The target is a helix-turn-helix domain protein from Eubacteriales, with the sequence: MQEHNIFRAYRMKSGFTQCQLADLLDVDQTTISKWENGVAYPHVAVLLQFSRLVRADPRQLFDGIVKMERQKSRRSAM

The starting binder is a 122-residue nanobody (VHH), with the sequence: EVQLQASGGGLVQAGGSLRLSCAASGSNVPLYVTAWYRQSPGKERELVAKSVAGFPTYADSVKGRFTISNDAAKNTVDLQMNSLKPEDTAVYYCNAKYLGGPGVPDSVADVWGQGTQVTVSS

Predicted structure:
Amino acid sequence: MQEHNIFRAYRMKSGFTQCQLADLLDVDQTTISKWENGVAYPHVAVLLQFSRLVRADPRQLFDGIVKMERQKSRRSAM
Amino acid sequence: EVQLQASGGGLVQAGGSLRLSCAASGSNVPLYVTAWYRQSPGKERELVAKSVAGFPTYADSVKGRFTISNDAAKNTVDLQMNSLKPEDTAVYYCNAKYLGGPGVPDSVADVWGQGTQVTVSS
């Protein structure tokens, strides 16, 4: 259930806490939380840094983000 | 417990090149973030180049002239500085971040090397 958010899934798999990941990416911890709740998304440079830290394939990460946006749009239209 | 040693500074004429090296020693842990900062007298320390898991970013003032890279054979983080200008004159510091040790398991450790002086003459 919590694994549906691609950012949370990759962070948890890699073993980083939100605090550690925020420090490594030079963002606030609340920024990580916003990504994991679908409230905000990283811009491209930060997304690429994230993908390298969590050892994600950037293509899979991008596809996961698009899927999250489609699900959000469906819920908003309902 | 990681220690950083910066070297490679010196005096160079404008338009010249220098290569700085930052050697890591002590614990053999992954350095997730490595960076070069610089500080001129009377100014605040500024970021010059940063590598997050190998992905580099640069200050606008050095983009296209400086390159941050890793040398795995020497276990160093290098800064190649080309087309140097007098305004690049500063003390250069290397910085690294790694996951905290037994005493601070939930934090990121932040370590700094000693500065190396770069002086670019007109």

The site spans two helical stretches of the target, one carrying Cys19, Gln20, Asp23 and Leu24 and the other Leu48, Gln49, Arg52 and Leu53, along with loop residues Phe16, Thr17 and Asp26. At the start, the binder's CDR3 loop lies against the first stretch and CDR2 against the second, while CDR1 meets the hydrophobic target residues Phe16, Leu24 and Leu53. Numbering runs sequentially along each chain and follows no antibody scheme. All structures and changes in binding described here are computed rather than measured. Each candidate is built on and compared with the best design so far, called the baseline.

With V108R, predicted binding goes down sharply. Binder Val108, in CDR3, rests against target Gln20, Asp23 and Leu24, whereas the arginine variant cannot be placed reliably on the target. A long, charged side chain probably does not fit this close to the helix, even with an acidic residue nearby. The starting design remains the baseline.

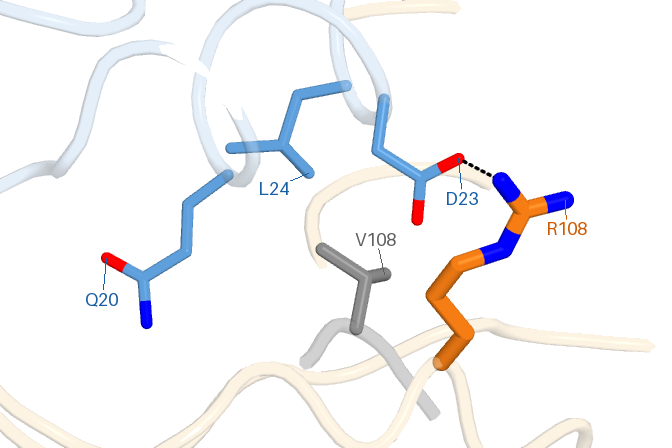
The V108R substitution is shown with the old side chain in gray, the new one in orange, and target Gln20, Asp23 and Leu24 in blue. Throughout, dashed lines are the polar contacts of just the one model drawn; some don't hold up in repeat predictions, and the text doesn't count them.

The candidate combining S107R and V108A outperforms the baseline in predicted binding. Binder Ser107 only grazes target Gln20, but Arg107 lies against target Cys19 and forms a salt bridge with Asp23. Binder Ala108 keeps the packing on target Asp23 and Leu24, gives up Gln20, and adds a backbone hydrogen bond to Asp23. Nearby, binder Leu99 reaches target Leu24 and binder Asp106 gains a backbone hydrogen bond to target Thr17, while binder Lys50 and Lys97 lose their salt bridges to target Asp26 and Asp23, respectively. CDR3 appears to settle more favorably on the helix, though neither substitution can be credited alone. Both are carried forward.

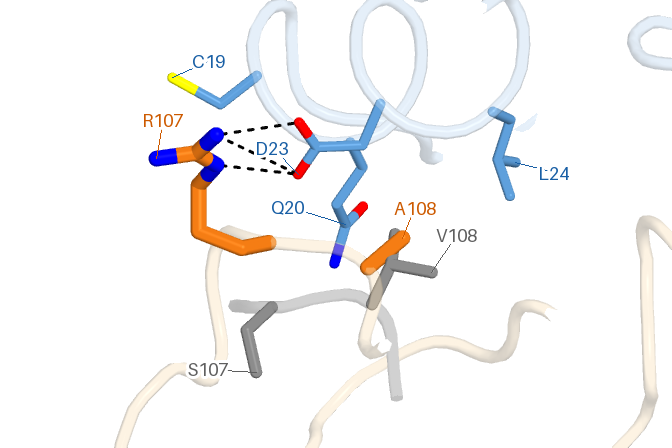
S107R and V108A are shown with target Cys19, Gln20, Asp23 and Leu24.

Once R107L is introduced, the modelled interaction weakens greatly. Binder Arg107 supplies both packing on target Cys19 and a charge partner for Asp23, and with leucine there is no dependable bound arrangement. Leucine offers hydrocarbon surface but cannot form a salt bridge, which suggests that the charge or reach of arginine matters. Arg107 stays.

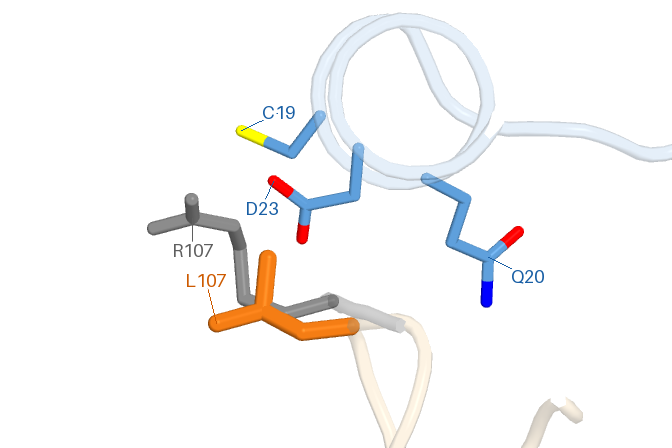
R107L is shown with target Cys19, Gln20 and Asp23.

Set against the baseline, the L99F candidate is predicted to be inferior in binding. Phenylalanine at this CDR3 position touches target Phe16, Gln20 and Leu24, as leucine does. However, hydrogen bonds disappear between binder Lys97 and target Asp23, binder Pro105 and target Gln20, and binder Asp106 and target Thr17. New packing of binder Phe55 on target Ala45 and binder Arg107 on target Asp23 does not compensate. The bulkier ring may displace the surrounding loop, and Leu99 is retained.

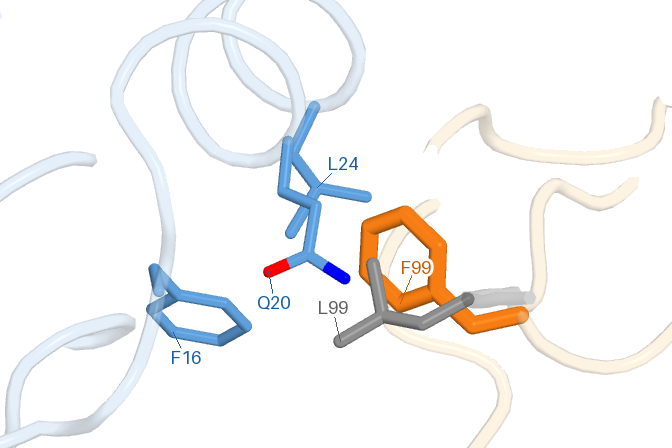
L99F is shown with target Phe16, Gln20 and Leu24.

In terms of predicted binding, the T57I candidate is improved. Binder Thr57, in CDR2, has no lasting contact with the target, while isoleucine packs against target Gln49. Both side chains are beta-branched, so the larger, nonpolar one plausibly extends the interface with little disturbance to the backbone. T57I joins the baseline.

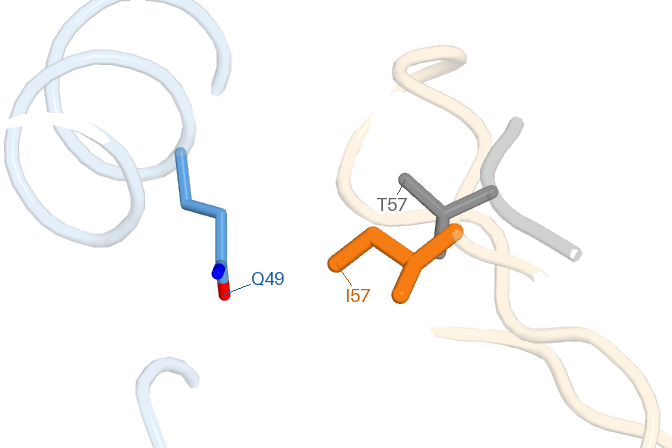
T57I is shown with target Gln49.

After G101P, the modelled interface is plausibly as stable as before. Neither glycine nor proline at this CDR3 position engages the target consistently. Binder Leu99 loses its contact with target Leu24, and binder Pro105 its backbone hydrogen bond to target Gln20, at no evident net cost. The baseline keeps Gly101.

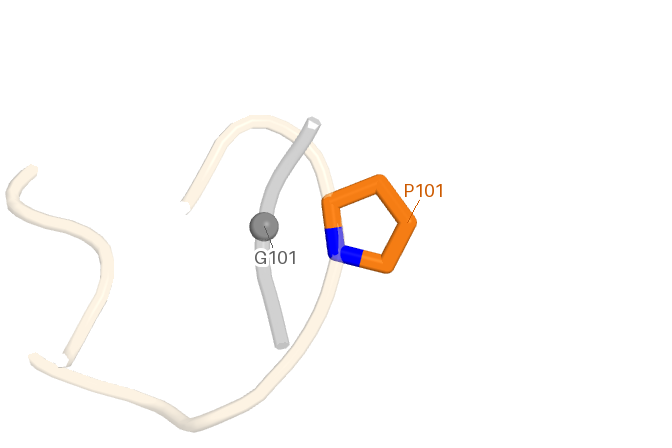
G101P is shown, with no target residue near enough to be drawn.

With F55L, predicted binding goes up. In CDR2, both phenylalanine and leucine sit against target Leu48, Gln49 and Arg52, so the contacts alone do not explain the gain. A smaller aliphatic side chain may fit this helical surface better than a flat ring. F55L is carried forward.

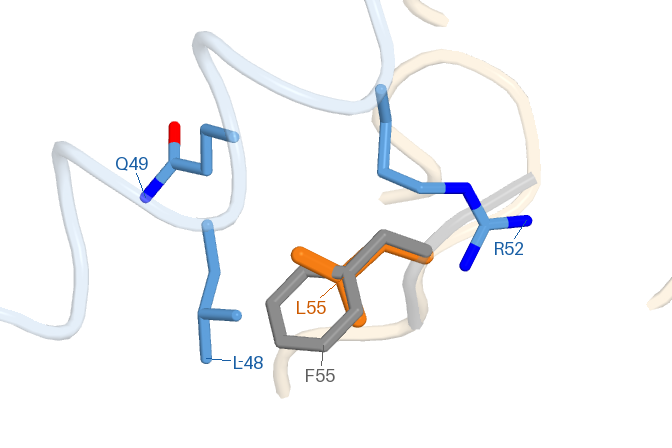
F55L is shown with target Leu48, Gln49 and Arg52.

The D106Y candidate parallels the baseline in computed binding. Binder residue 106 makes a backbone hydrogen bond to target Thr17 with either side chain, which may be why so large a chemical change matters so little. Binder Leu99 again loses contact with target Leu24. The substitution is not adopted.

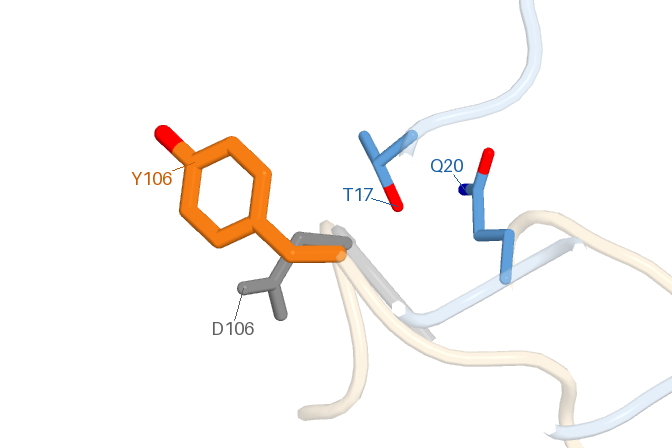
D106Y is shown with target Thr17 and Gln20.

Once L55D is introduced, the interaction is predicted to weaken. Aspartate still touches target Arg52 but forms no salt bridge with it, and the packing of binder Leu55 on target Leu48 and Gln49 is gone. Binder Ala53 also loses its backbone hydrogen bond to target Arg52. Despite the nearby positive charge, this position seems to call for nonpolar surface, and Leu55 stays.

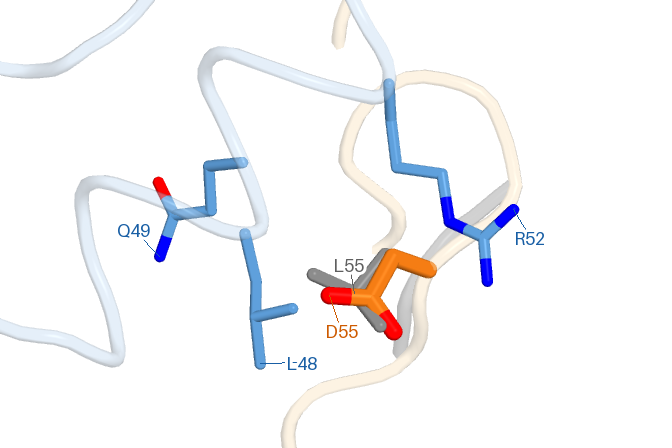
L55D is shown with target Leu48, Gln49 and Arg52.

Compared with the baseline, the V52Q candidate is far inferior in predicted binding. Binder Val52, in CDR2, nestles against target Gln49 and Leu53. Glutamine keeps the Gln49 contact and hydrogen-bonds to the backbone of target Leu24, but no longer meets Leu53. The new bond probably cannot repay the cost of putting a polar amide in a hydrophobic patch. Val52 is retained.

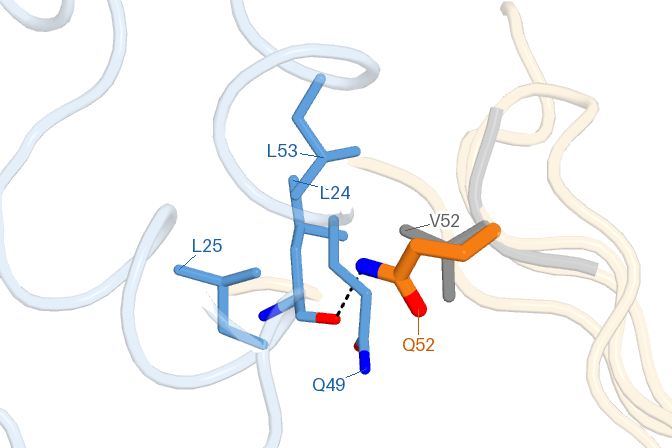
V52Q is shown with target Leu24, Leu25, Gln49 and Leu53.

In computed binding, the V33P candidate is severely impaired. Proline in CDR1 touches target Leu24 as valine does, but binder Tyr32 comes away from target Phe16, and binder Lys97 trades its hydrogen bond to the target Asp23 backbone for simple packing. A restored salt bridge from binder Lys50 to target Asp26 and a main-chain hydrogen bond from binder Asp106 to target Gln20 do not offset this. Proline restricts the backbone and lacks an amide hydrogen, so it may distort the segment that positions Tyr32. The baseline keeps Val33.

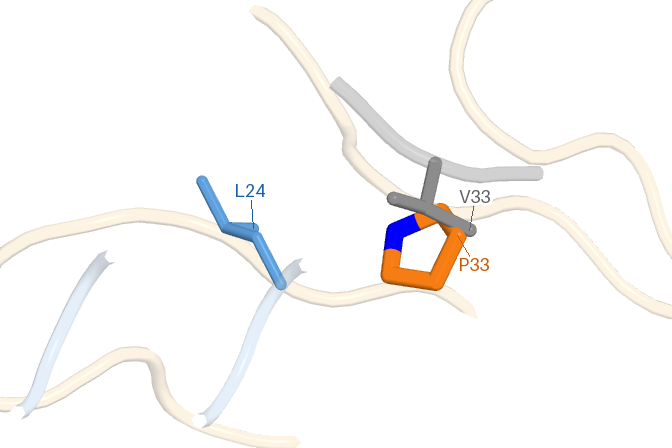
V33P is shown with target Leu24.

After D106E, the interface is expected to be about as stable as before. Glutamate preserves the backbone hydrogen bond to target Thr17, adds packing there, and forms a main-chain hydrogen bond with target Gln20, while binder Leu99 loses target Leu24. The added contacts bring no clear net benefit, and Asp106 stays.

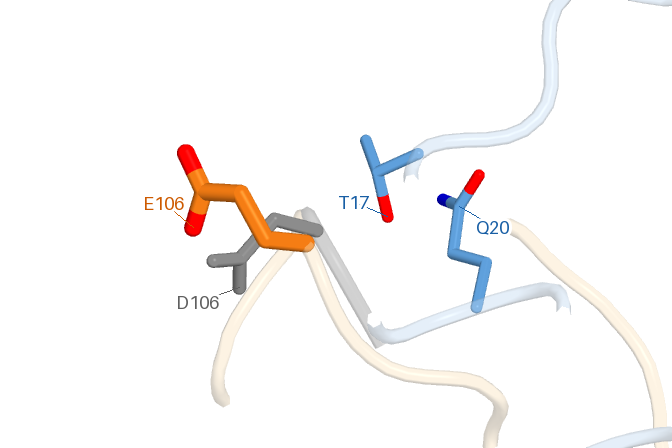
D106E is shown with target Thr17 and Gln20.

With Y32W, predicted binding stays essentially level. Tyrosine and tryptophan at this CDR1 position both cover target Phe16, Leu24 and Leu53. The patch apparently accepts either aromatic side chain without rewarding the larger one. Tyr32 is retained.

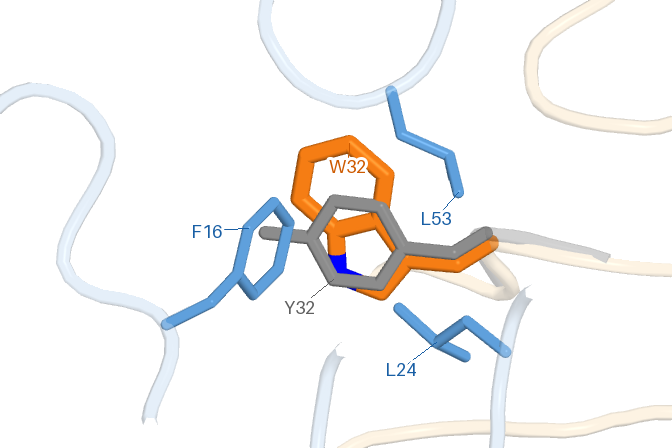
Y32W is shown with target Phe16, Leu24 and Leu53.

The L99Q candidate roughly matches the baseline in modelled binding. Glutamine keeps leucine's packing on target Phe16 and Gln20, loses Leu24, and hydrogen-bonds to target Gln20 and the backbone of Gly15. Polar contacts seem to make up for the lost hydrophobic contact at this position. The baseline is unchanged.

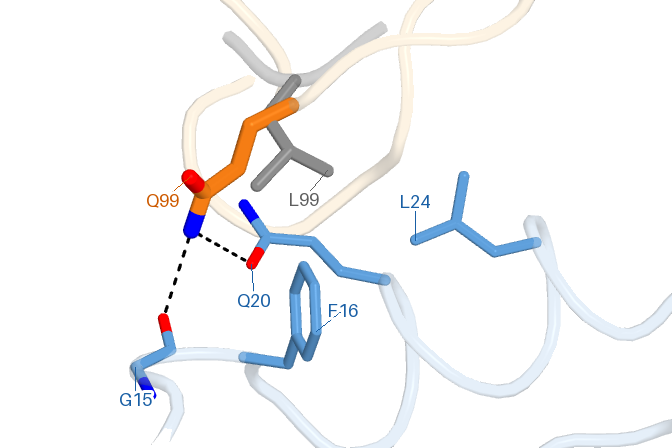
L99Q is shown with target Gly15, Phe16, Gln20 and Leu24.

Once V52W is introduced, the computed interaction weakens. Tryptophan retains valine's contacts with target Gln49 and Leu53 and adds a hydrogen bond to the target Leu24 backbone, and binder Asp106 gains a main-chain bond with target Gln20. However, binder Ala53 separates from target Leu53, and binder Ile57 from target Gln49. The large ring probably props the rest of CDR2 away from the helix. Val52 stays.

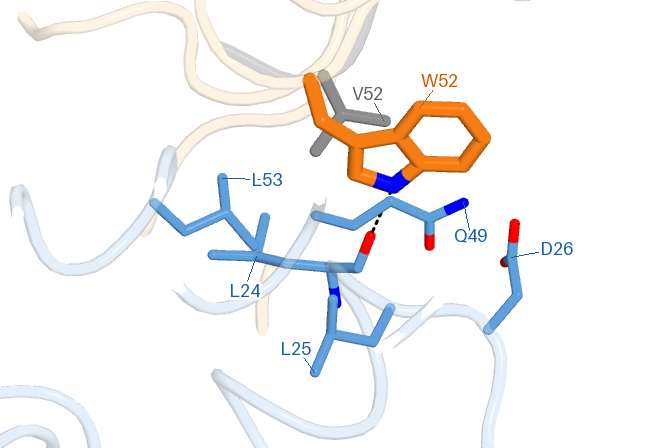
V52W is shown with target Leu24, Leu25, Asp26, Gln49 and Leu53.

Set against the baseline, the P105W candidate is practically indistinguishable in predicted binding. The backbone hydrogen bond from this CDR3 position to target Gln20 persists, the indole ring finds no target partner, and binder Leu99 slips off target Leu24. The side chain probably contributes little here, and the substitution is not adopted.

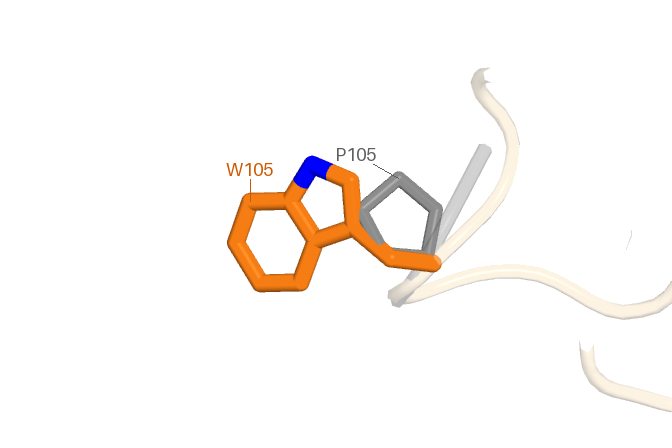
P105W is shown, with no target residue close enough to appear.

In predicted binding, the P105V candidate is essentially unchanged. Valine lacks proline's backbone hydrogen bond to target Gln20 and makes no persistent target contact, and binder Leu99 loses target Leu24. Binder Asp106 picks up a main-chain hydrogen bond with Gln20, which may stand in for the missing one. Pro105 is retained.

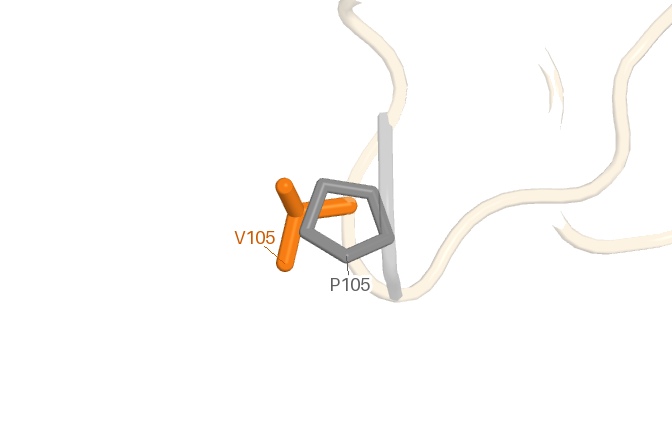
P105V is shown, with no target residue within drawing range.

The best design overall carries F55L, T57I, S107R and V108A. It is predicted to bind far better than the starting nanobody, and its interface is modelled with confidence.

Its sequence is: EVQLQASGGGLVQAGGSLRLSCAASGSNVPLYVTAWYRQSPGKERELVAKSVAGLPIYADSVKGRFTISNDAAKNTVDLQMNSLKPEDTAVYYCNAKYLGGPGVPDRAADVWGQGTQVTVSS

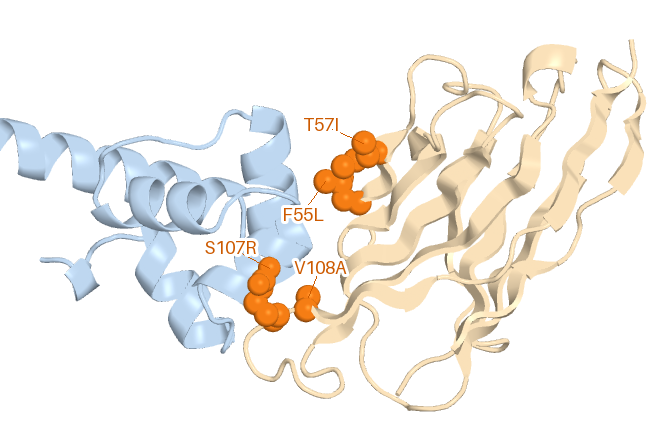
The final complex is shown with the target in pale blue, the binder in pale orange, and the side chains that differ from the start as orange spheres.

Against this target, the predictions favor a binder that covers the hydrophobic surface of Phe16, Leu24 and Leu53 with side chains of well-matched size. That means an aromatic residue at binder position 32, where tyrosine and tryptophan serve about equally, and compact valines at 33 and 52. Along the target helix from Leu48 to Leu53, they favor aliphatic residues in CDR2, namely Leu55 and Ile57, with binder Ala53 hydrogen-bonding through its backbone to target Arg52.

In CDR3, the predictions favor Arg107, whose positive charge pairs with target Asp23, together with the small Ala108, while binder Lys97 hydrogen-bonds to the Asp23 backbone. Binder position 99 accepts leucine or glutamine. Positions 101, 105 and 106, which touch the target mainly through the backbone or not at all, tolerate the substitutions tried without gaining from them.

The binder changes predicted to do harm are arginine at 108, leucine in place of Arg107, proline at 33, glutamine at 52, aspartate at 55, and bulky rings at 52 or 99. In these models, an added hydrogen bond or salt bridge is no assurance of improvement when existing hydrophobic packing is lost along the way.